Fitting a nanobody to an AlpA family phage regulatory protein

A tyrosine on a helix marked the binding site on the target, an AlpA family phage regulatory protein from Pseudomonadota. Basic side chains lay nearby, along with two strands joined by a loop bearing a glutamate and an arginine. The binder was a nanobody of 116 residues. All structures and outcomes here came from computation, with binding judged from predicted interfaces and never measured.

Target sequence: MQTAPQSSEQSNSPPIPIKALRIKDVLEKTGLSRTHTYRLIERGDHPKPIQLSERVFLWDEADIDEWLIAKFKEAR

Starting nanobody: EVQLVESGGGLVQAGGSLRLSCAASGSISRYDFMGWYRQAPGKQRVVVASIHVFRAGWYSNSVKGRFTISRDNAKNTVYLQMNSLKPEDTAVYYCWLQDLGDDEYWGQGTQVTVSS

The two are predicted to dock like this:
Amino acid sequence: MQTAPQSSEQSNSPPIPIKALRIKDVLEKTGLSRTHTYRLIERGDHPKPIQLSERVFLWDEADIDEWLIAKFKEAR
Amino acid sequence: EVQLVESGGGLVQAGGSLRLSCAASGSISRYDFMGWYRQAPGKQRVVVASIHVFRAGWYSNSVKGRFTISRDNAKNTVYLQMNSLKPEDTAVYYCWLQDLGDDEYWGQGTQVTVSS
Repeated sequence: MQTAPQSSEQSNSPPIPIKALRIKDVLEKTGLSRTHTYRLIERGDHPKPIQLSERVFLWDEADIDEWLIAKFKEAR
Repeated sequence: EVQLVESGGGLVQAGGSLRLSCAASGSISRYDFMGWYRQAPGKQRVVVASIHVFRAGWYSNSVKGRFTISRDNAKNTVYLQMNSLKPEDTAVYYCWLQDLGDDEYWGQGTQVTVSS
């Protein structure tokens, strides 16, 4: 489910499920290395995680998917 | 496998300061999270502070404003600057690293004793 705003002003449908990803899941989905991913995040070129605790970052899968789609569109 | 060695513990008067160091046997830049836990006598080990490769420190409420975590990748060392120490801070302090796969690595611990 995405927590991002929807274009609909009113929704009677079930909320879209959010799928939280850990860093391993993000790397698997994007095909990038950990070091490269963190470098991109630092310079603002990759979706940022939330920090749930002292040892857990989480990403919203929808944000990663939108980012990948945009990257492939840019390369065309 | 990384080895962690803590130093800088000791006996200090309340209100005083100590700086803990954690020397790693290998590059700390490959680990996502690093930090400090402490265990008071008869208590469970609890988080004190953590730091990530691109984030400022994360702190438990009991130490926020008094402790500062930092790292030096060139020296493969993680630091905990402890100011305004209280008797309640008395504990064994453990250095900790967590890698991509959630594997954890711990030091042997260093004793911090804060007398009133």

Residues are numbered sequentially along each chain, without an antibody numbering scheme. In the starting model, the nanobody's CDR1 and CDR2 loops met the target's helical Arg34 and Tyr38, while CDR3 reached target Arg22, Ile23 and Lys24. All three loops and part of the framework surrounded the target's Glu54 and Arg55. Each step made one replacement in the template, the best design up to that point.

The first step changed Gln98 to Tyr in CDR3, and the complex was predicted to be less stable. The glutamine had rested against target Arg55 and hydrogen-bonded to its backbone. The variant had no reliable docked position, perhaps because a rigid ring could not reproduce the fit of a flexible amide.

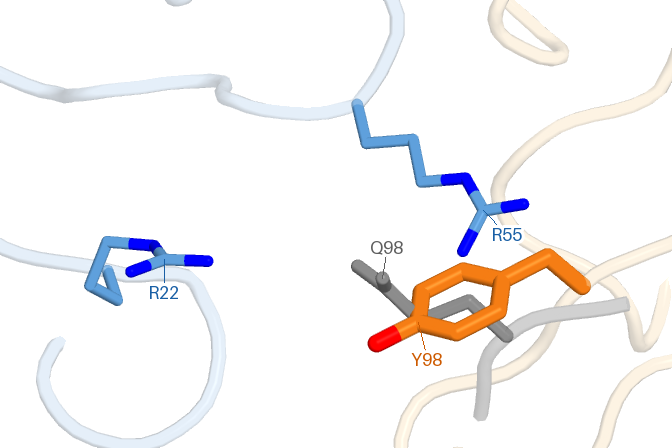
Gln98 to Tyr beside target Arg22 and Arg55, with the old side chain gray, the new one orange and target residues blue. These views use one predicted model apiece and draw its polar contacts as dashes; the discussion ignores those that don't recur across predictions.

According to the model, Gln98 to Asp decreased binding. An acid near target Arg55 might seem attractive, but the binder could not be placed with confidence. Aspartate is shorter than glutamine and cannot donate a hydrogen bond, so the two results suggested that glutamine's shape and polarity both mattered.

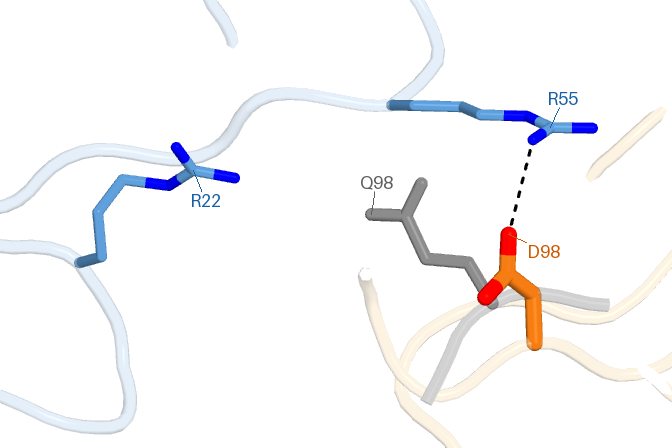
Gln98 to Asp, with target Arg22 and Arg55.

Changing Arg30 to Glu in CDR1 left predicted binding about as it was, and the template was kept. The arginine had formed a backbone hydrogen bond with target Arg34, whereas the glutamate only grazed that residue. Reversing the charge to so little effect implied that this side chain contributed little.

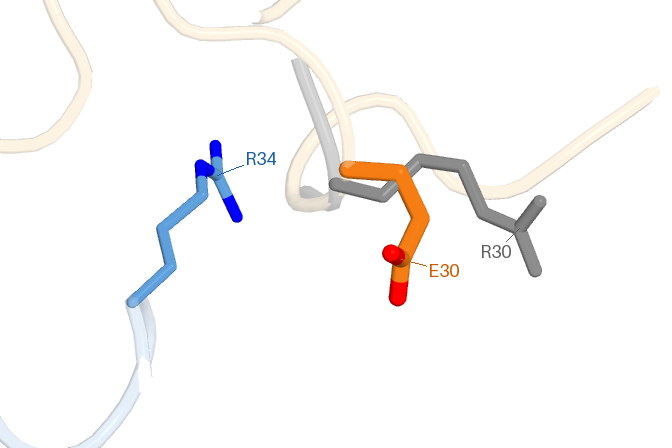
Arg30 to Glu, with target Arg34.

With Phe33 to Tyr in CDR1, the complex was expected to be less stable. The phenylalanine had lain against target Glu54, Arg55, Val56 and Phe57, and adding a hydroxyl left the docking uncertain. The ring probably occupied a close-fitting, sheltered space that was poorly suited to a polar group.

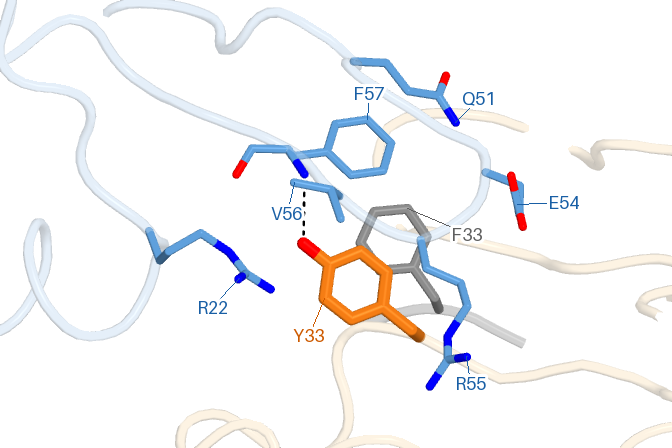
Phe33 to Tyr, with target Arg22, Gln51 and Glu54 through Phe57.

The model indicated that Ser50 to Arg, in CDR2, reduced binding. Serine had nestled against target Glu54 and hydrogen-bonded to its backbone. Arginine could in principle pair with that glutamate, yet no dependable complex emerged. A long side chain presumably could not reproduce the serine's short-range bond.

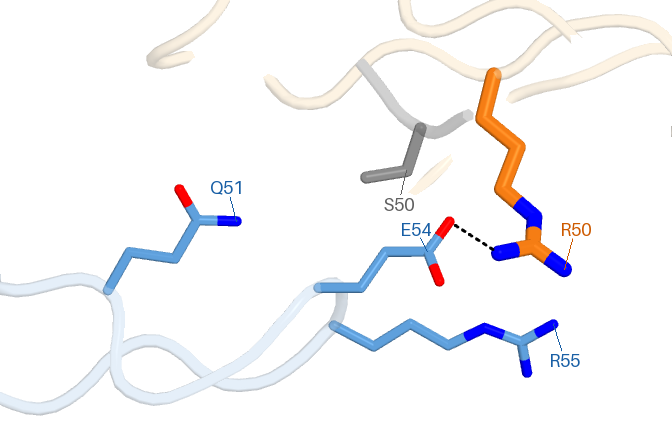
Ser50 to Arg, with target Gln51, Glu54 and Arg55.

The predicted effect of Phe33 to Asp was to weaken binding. The broad contact with target Glu54 through Phe57 gave way to an unresolved arrangement. Aspartate offered little nonpolar surface and would have brought a negative charge near target Glu54, either of which could explain the result.

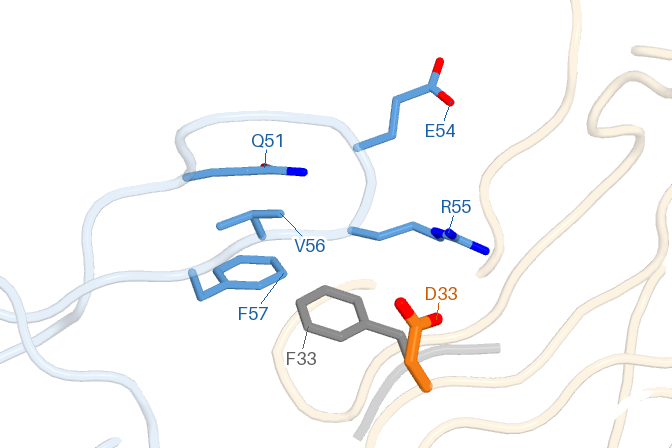
Phe33 to Asp, with target Gln51 and Glu54 through Phe57.

Once the binder acquired Asp32 to Glu in CDR1, the modelled complex was more stable, and this variant became the template. Both acids formed a salt bridge with target Arg34, and both touched and hydrogen-bonded to target Tyr38. The unchanged contacts did not explain the gain, although the extra methylene may have let the carboxylate reach its partners with less strain.

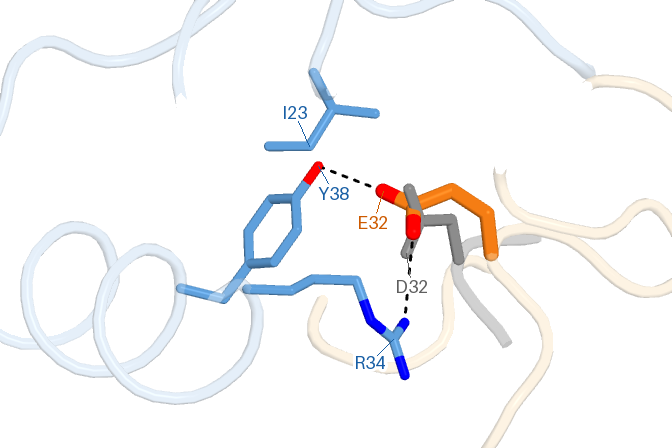
Asp32 to Glu, with target Ile23, Arg34 and Tyr38.

In the model, Gly101 to Arg in CDR3 sharply decreased binding. Glycine had only brushed target Lys24, and the arginine variant found no credible binding position. Repulsion from the lysine was one possible cause. Another was that the loop needed a backbone conformation accessible mainly to glycine.

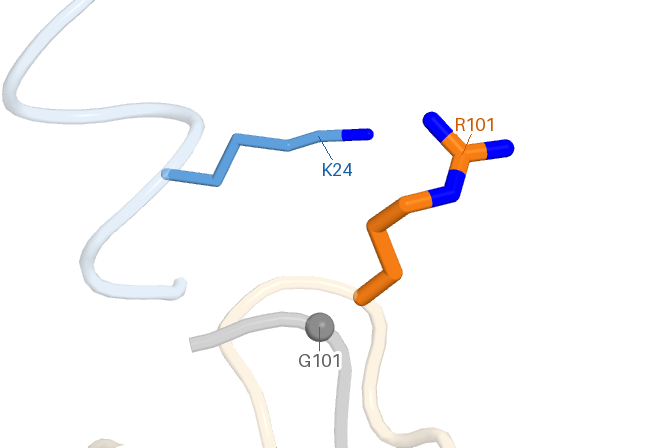
Gly101 to Arg, with target Lys24.

Ser50 to Val weakened predicted binding severely. The serine's close approach to target Glu54 was replaced by no well-defined interface. Valine is branched and has no hydroxyl to offer the target backbone, so a modest size was evidently not enough here.

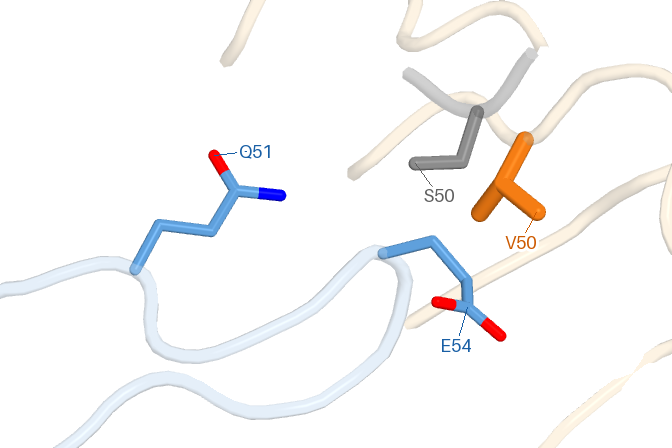
Ser50 to Val, with target Gln51 and Glu54.

With Phe54 to Leu in CDR2, the complex was computed to be more stable, and the replacement joined Glu32 in the template. In the preceding template, the phenylalanine had touched only target Tyr38. Leucine kept that contact and also reached target Ile41, Glu42 and Phe57, suggesting that a smaller, branched side chain settled better against the helix. Elsewhere, binder Val53 came against target Tyr38, while binder Gln98 lost its packing contact with target Arg55.

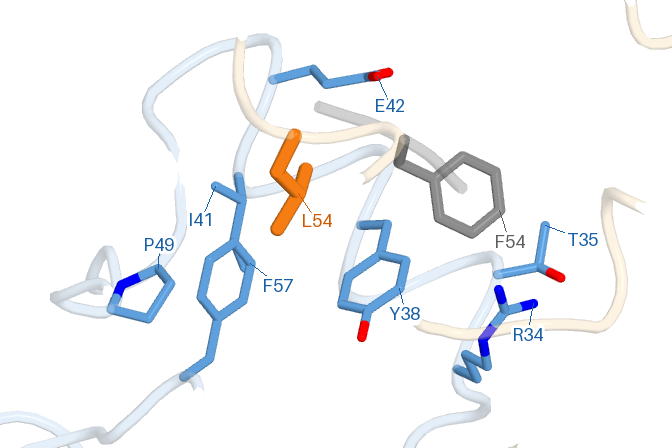
Phe54 to Leu, with target Arg34, Tyr38, Ile41, Glu42 and Phe57 among the residues drawn.

According to the prediction, Leu100 to Phe in CDR3 greatly decreased binding. Leucine had fitted against target Ile23 and Lys24, but the variant could not be docked convincingly. Both side chains are hydrophobic, so the likely difficulty was the size and flat shape of the ring.

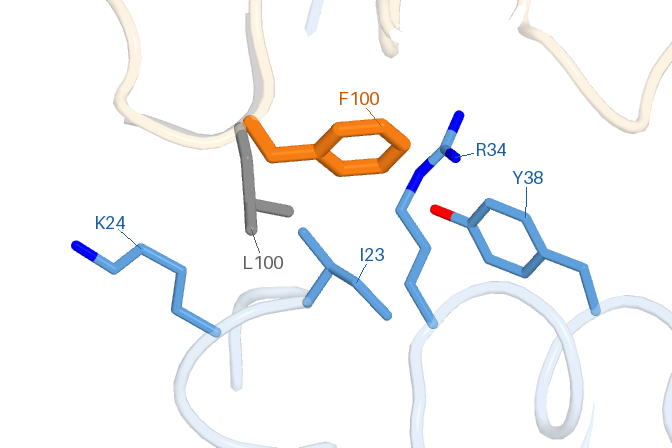
Leu100 to Phe, laid onto the template's pose, with target Ile23, Lys24, Arg34 and Tyr38.

Trp58 to Leu, in CDR2, weakened the modelled binding. Tryptophan had spanned target Gln51, Ser53 and Glu54, whereas leucine reached only Glu54. The binder's Arg55 left target Phe57 and made contact with target Gln51, including a hydrogen bond, and binder Gln98 bonded to the backbone of the target's Arg55. These new interactions apparently did not make up for the indole's broad coverage.

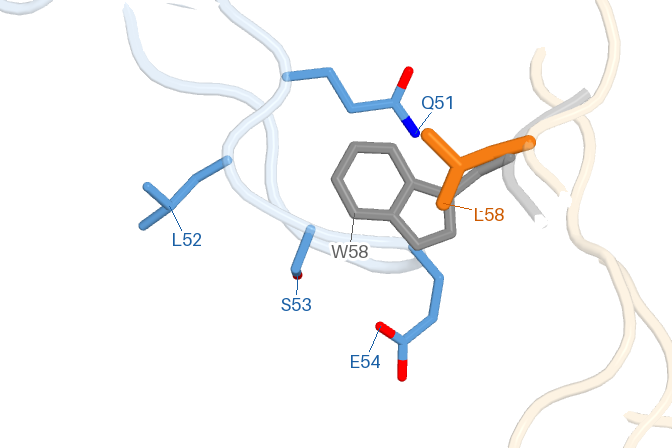
Trp58 to Leu, with target Gln51 through Glu54.

When the binder carried Phe33 to Arg, the complex was predicted to be far less stable. No trustworthy arrangement replaced the ring's contacts with target Glu54 through Phe57. A hydroxyl, an acid and a base had now each lowered predicted binding here, which pointed to a preference for a nonpolar side chain.

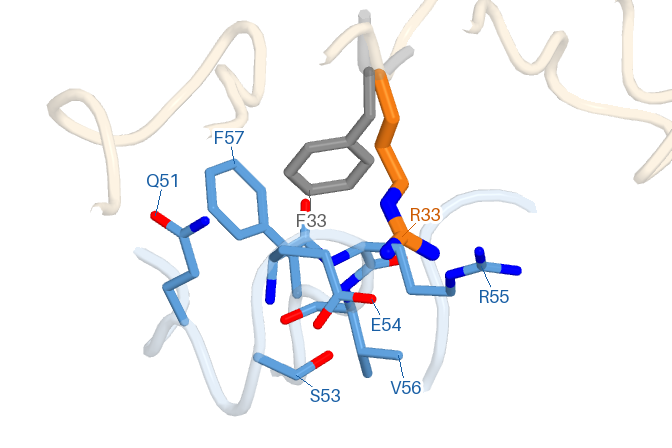
Phe33 to Arg, laid onto the template's pose, with target Gln51 and Ser53 through Phe57.

The calculation showed Trp58 to Ser reducing binding substantially. Serine was presumably too small to cover target Gln51, Ser53 and Glu54, and the binder's placement became uncertain. From tryptophan through leucine to serine, predicted binding fell as the side chain shrank.

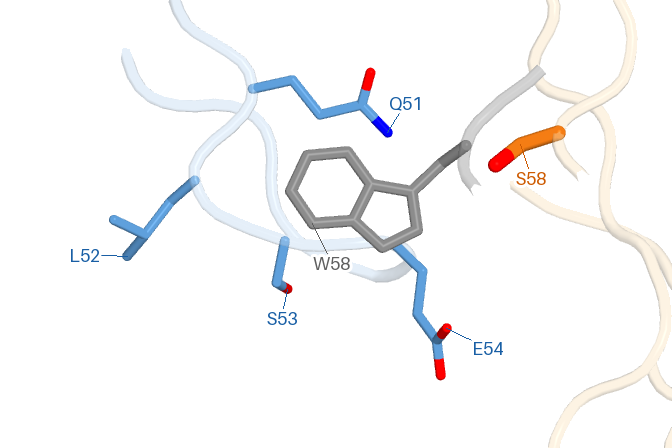
Trp58 to Ser, with target Gln51 through Glu54.

The expected effect of Asp102 to Lys in CDR3 was to weaken binding greatly. Aspartate had formed a salt bridge with target Arg22, and the lysine variant yielded no reliable complex. Unlike the reversal at binder position 30, this one removed an ion pair and probably put repulsion in its place.

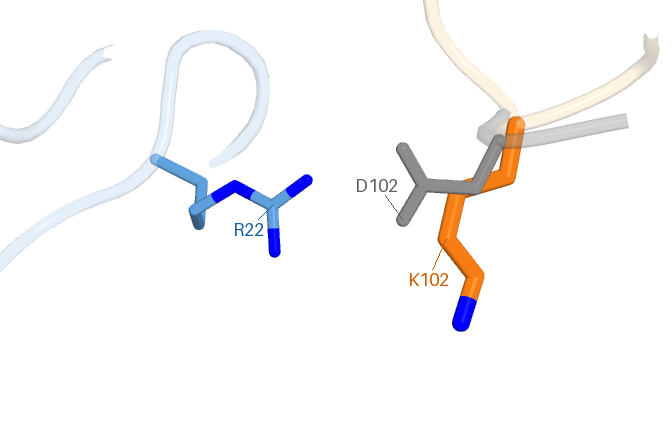
Asp102 to Lys, with target Arg22.

With Arg55 to Asn in the binder's CDR2, the predicted complex was more stable, and the variant became the template. The arginine had hydrogen-bonded to the backbone of target Pro49 and leaned on target Phe57, while asparagine made no persistent contact. Binder Leu54 also lost touch with target Phe57, and binder Leu100 with target Ile23. The contacts therefore did not account for the improvement. Possibly it helped to remove a long, positive side chain from beside an arginine-rich surface.

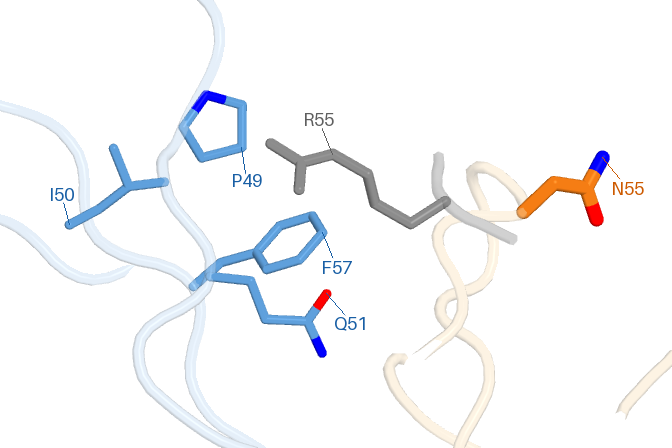
Binder Arg55 to Asn, with target Pro49, Ile50, Gln51 and Phe57.

In the model, Ser50 to Gly caused a large decrease in binding. The serine's contact and hydrogen bond with target Glu54 gave way to an ill-defined complex. Since glycine could not crowd the target, the feature shared with the arginine and valine variants, loss of the hydroxyl, was the simplest explanation.

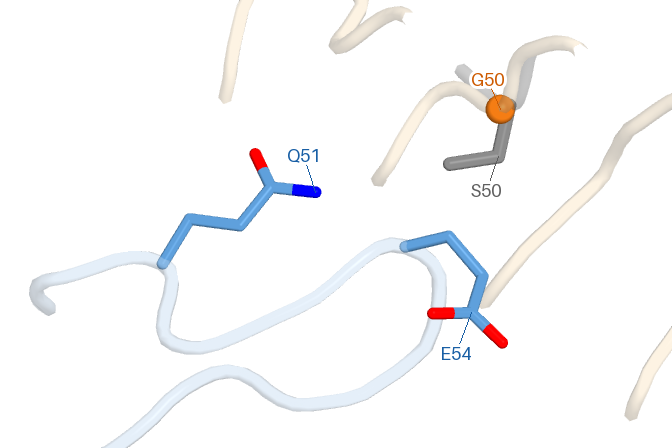
Ser50 to Gly, laid onto the template's pose, with target Gln51 and Glu54.

The best design combined Asp32 to Glu, Phe54 to Leu and Arg55 to Asn. Its interface was modelled with confidence, and its predicted binding was far better than that of the starting nanobody.

Final nanobody: EVQLVESGGGLVQAGGSLRLSCAASGSISRYEFMGWYRQAPGKQRVVVASIHVLNAGWYSNSVKGRFTISRDNAKNTVYLQMNSLKPEDTAVYYCWLQDLGDDEYWGQGTQVTVSS

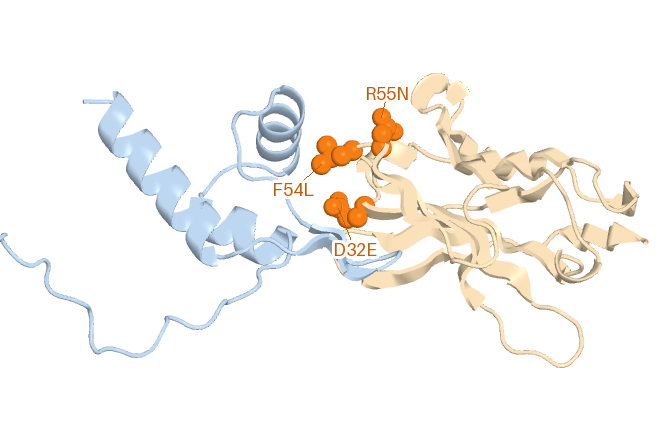
The final complex, with the target pale blue, the binder pale orange and the side chains that differ from the start as orange spheres.

The predictions favored a binder that closely enclosed the target's Glu54 and Arg55 loop. This called for a nonpolar ring at binder position 33, a small hydroxyl-bearing side chain at 50, a broad aromatic at 58, and glutamine over tyrosine or aspartate at 98. Binder Tyr37, Val47, Trp96 and Glu104 also met this loop, though they were never varied.

Elsewhere, the models favored acids facing the target's arginines, with glutamate at binder position 32 for Arg34 and aspartate at 102 for Arg22. Leucine was preferred to phenylalanine both at 54, against target Tyr38, and at 100, against target Lys24. Asparagine was preferred to arginine at binder position 55, despite making no steady contact. The changes to avoid, by these predictions, were polar or charged groups at 33, loss of the hydroxyl at 50, smaller side chains at 58, added bulk at 100, and positive charge at 101 or 102.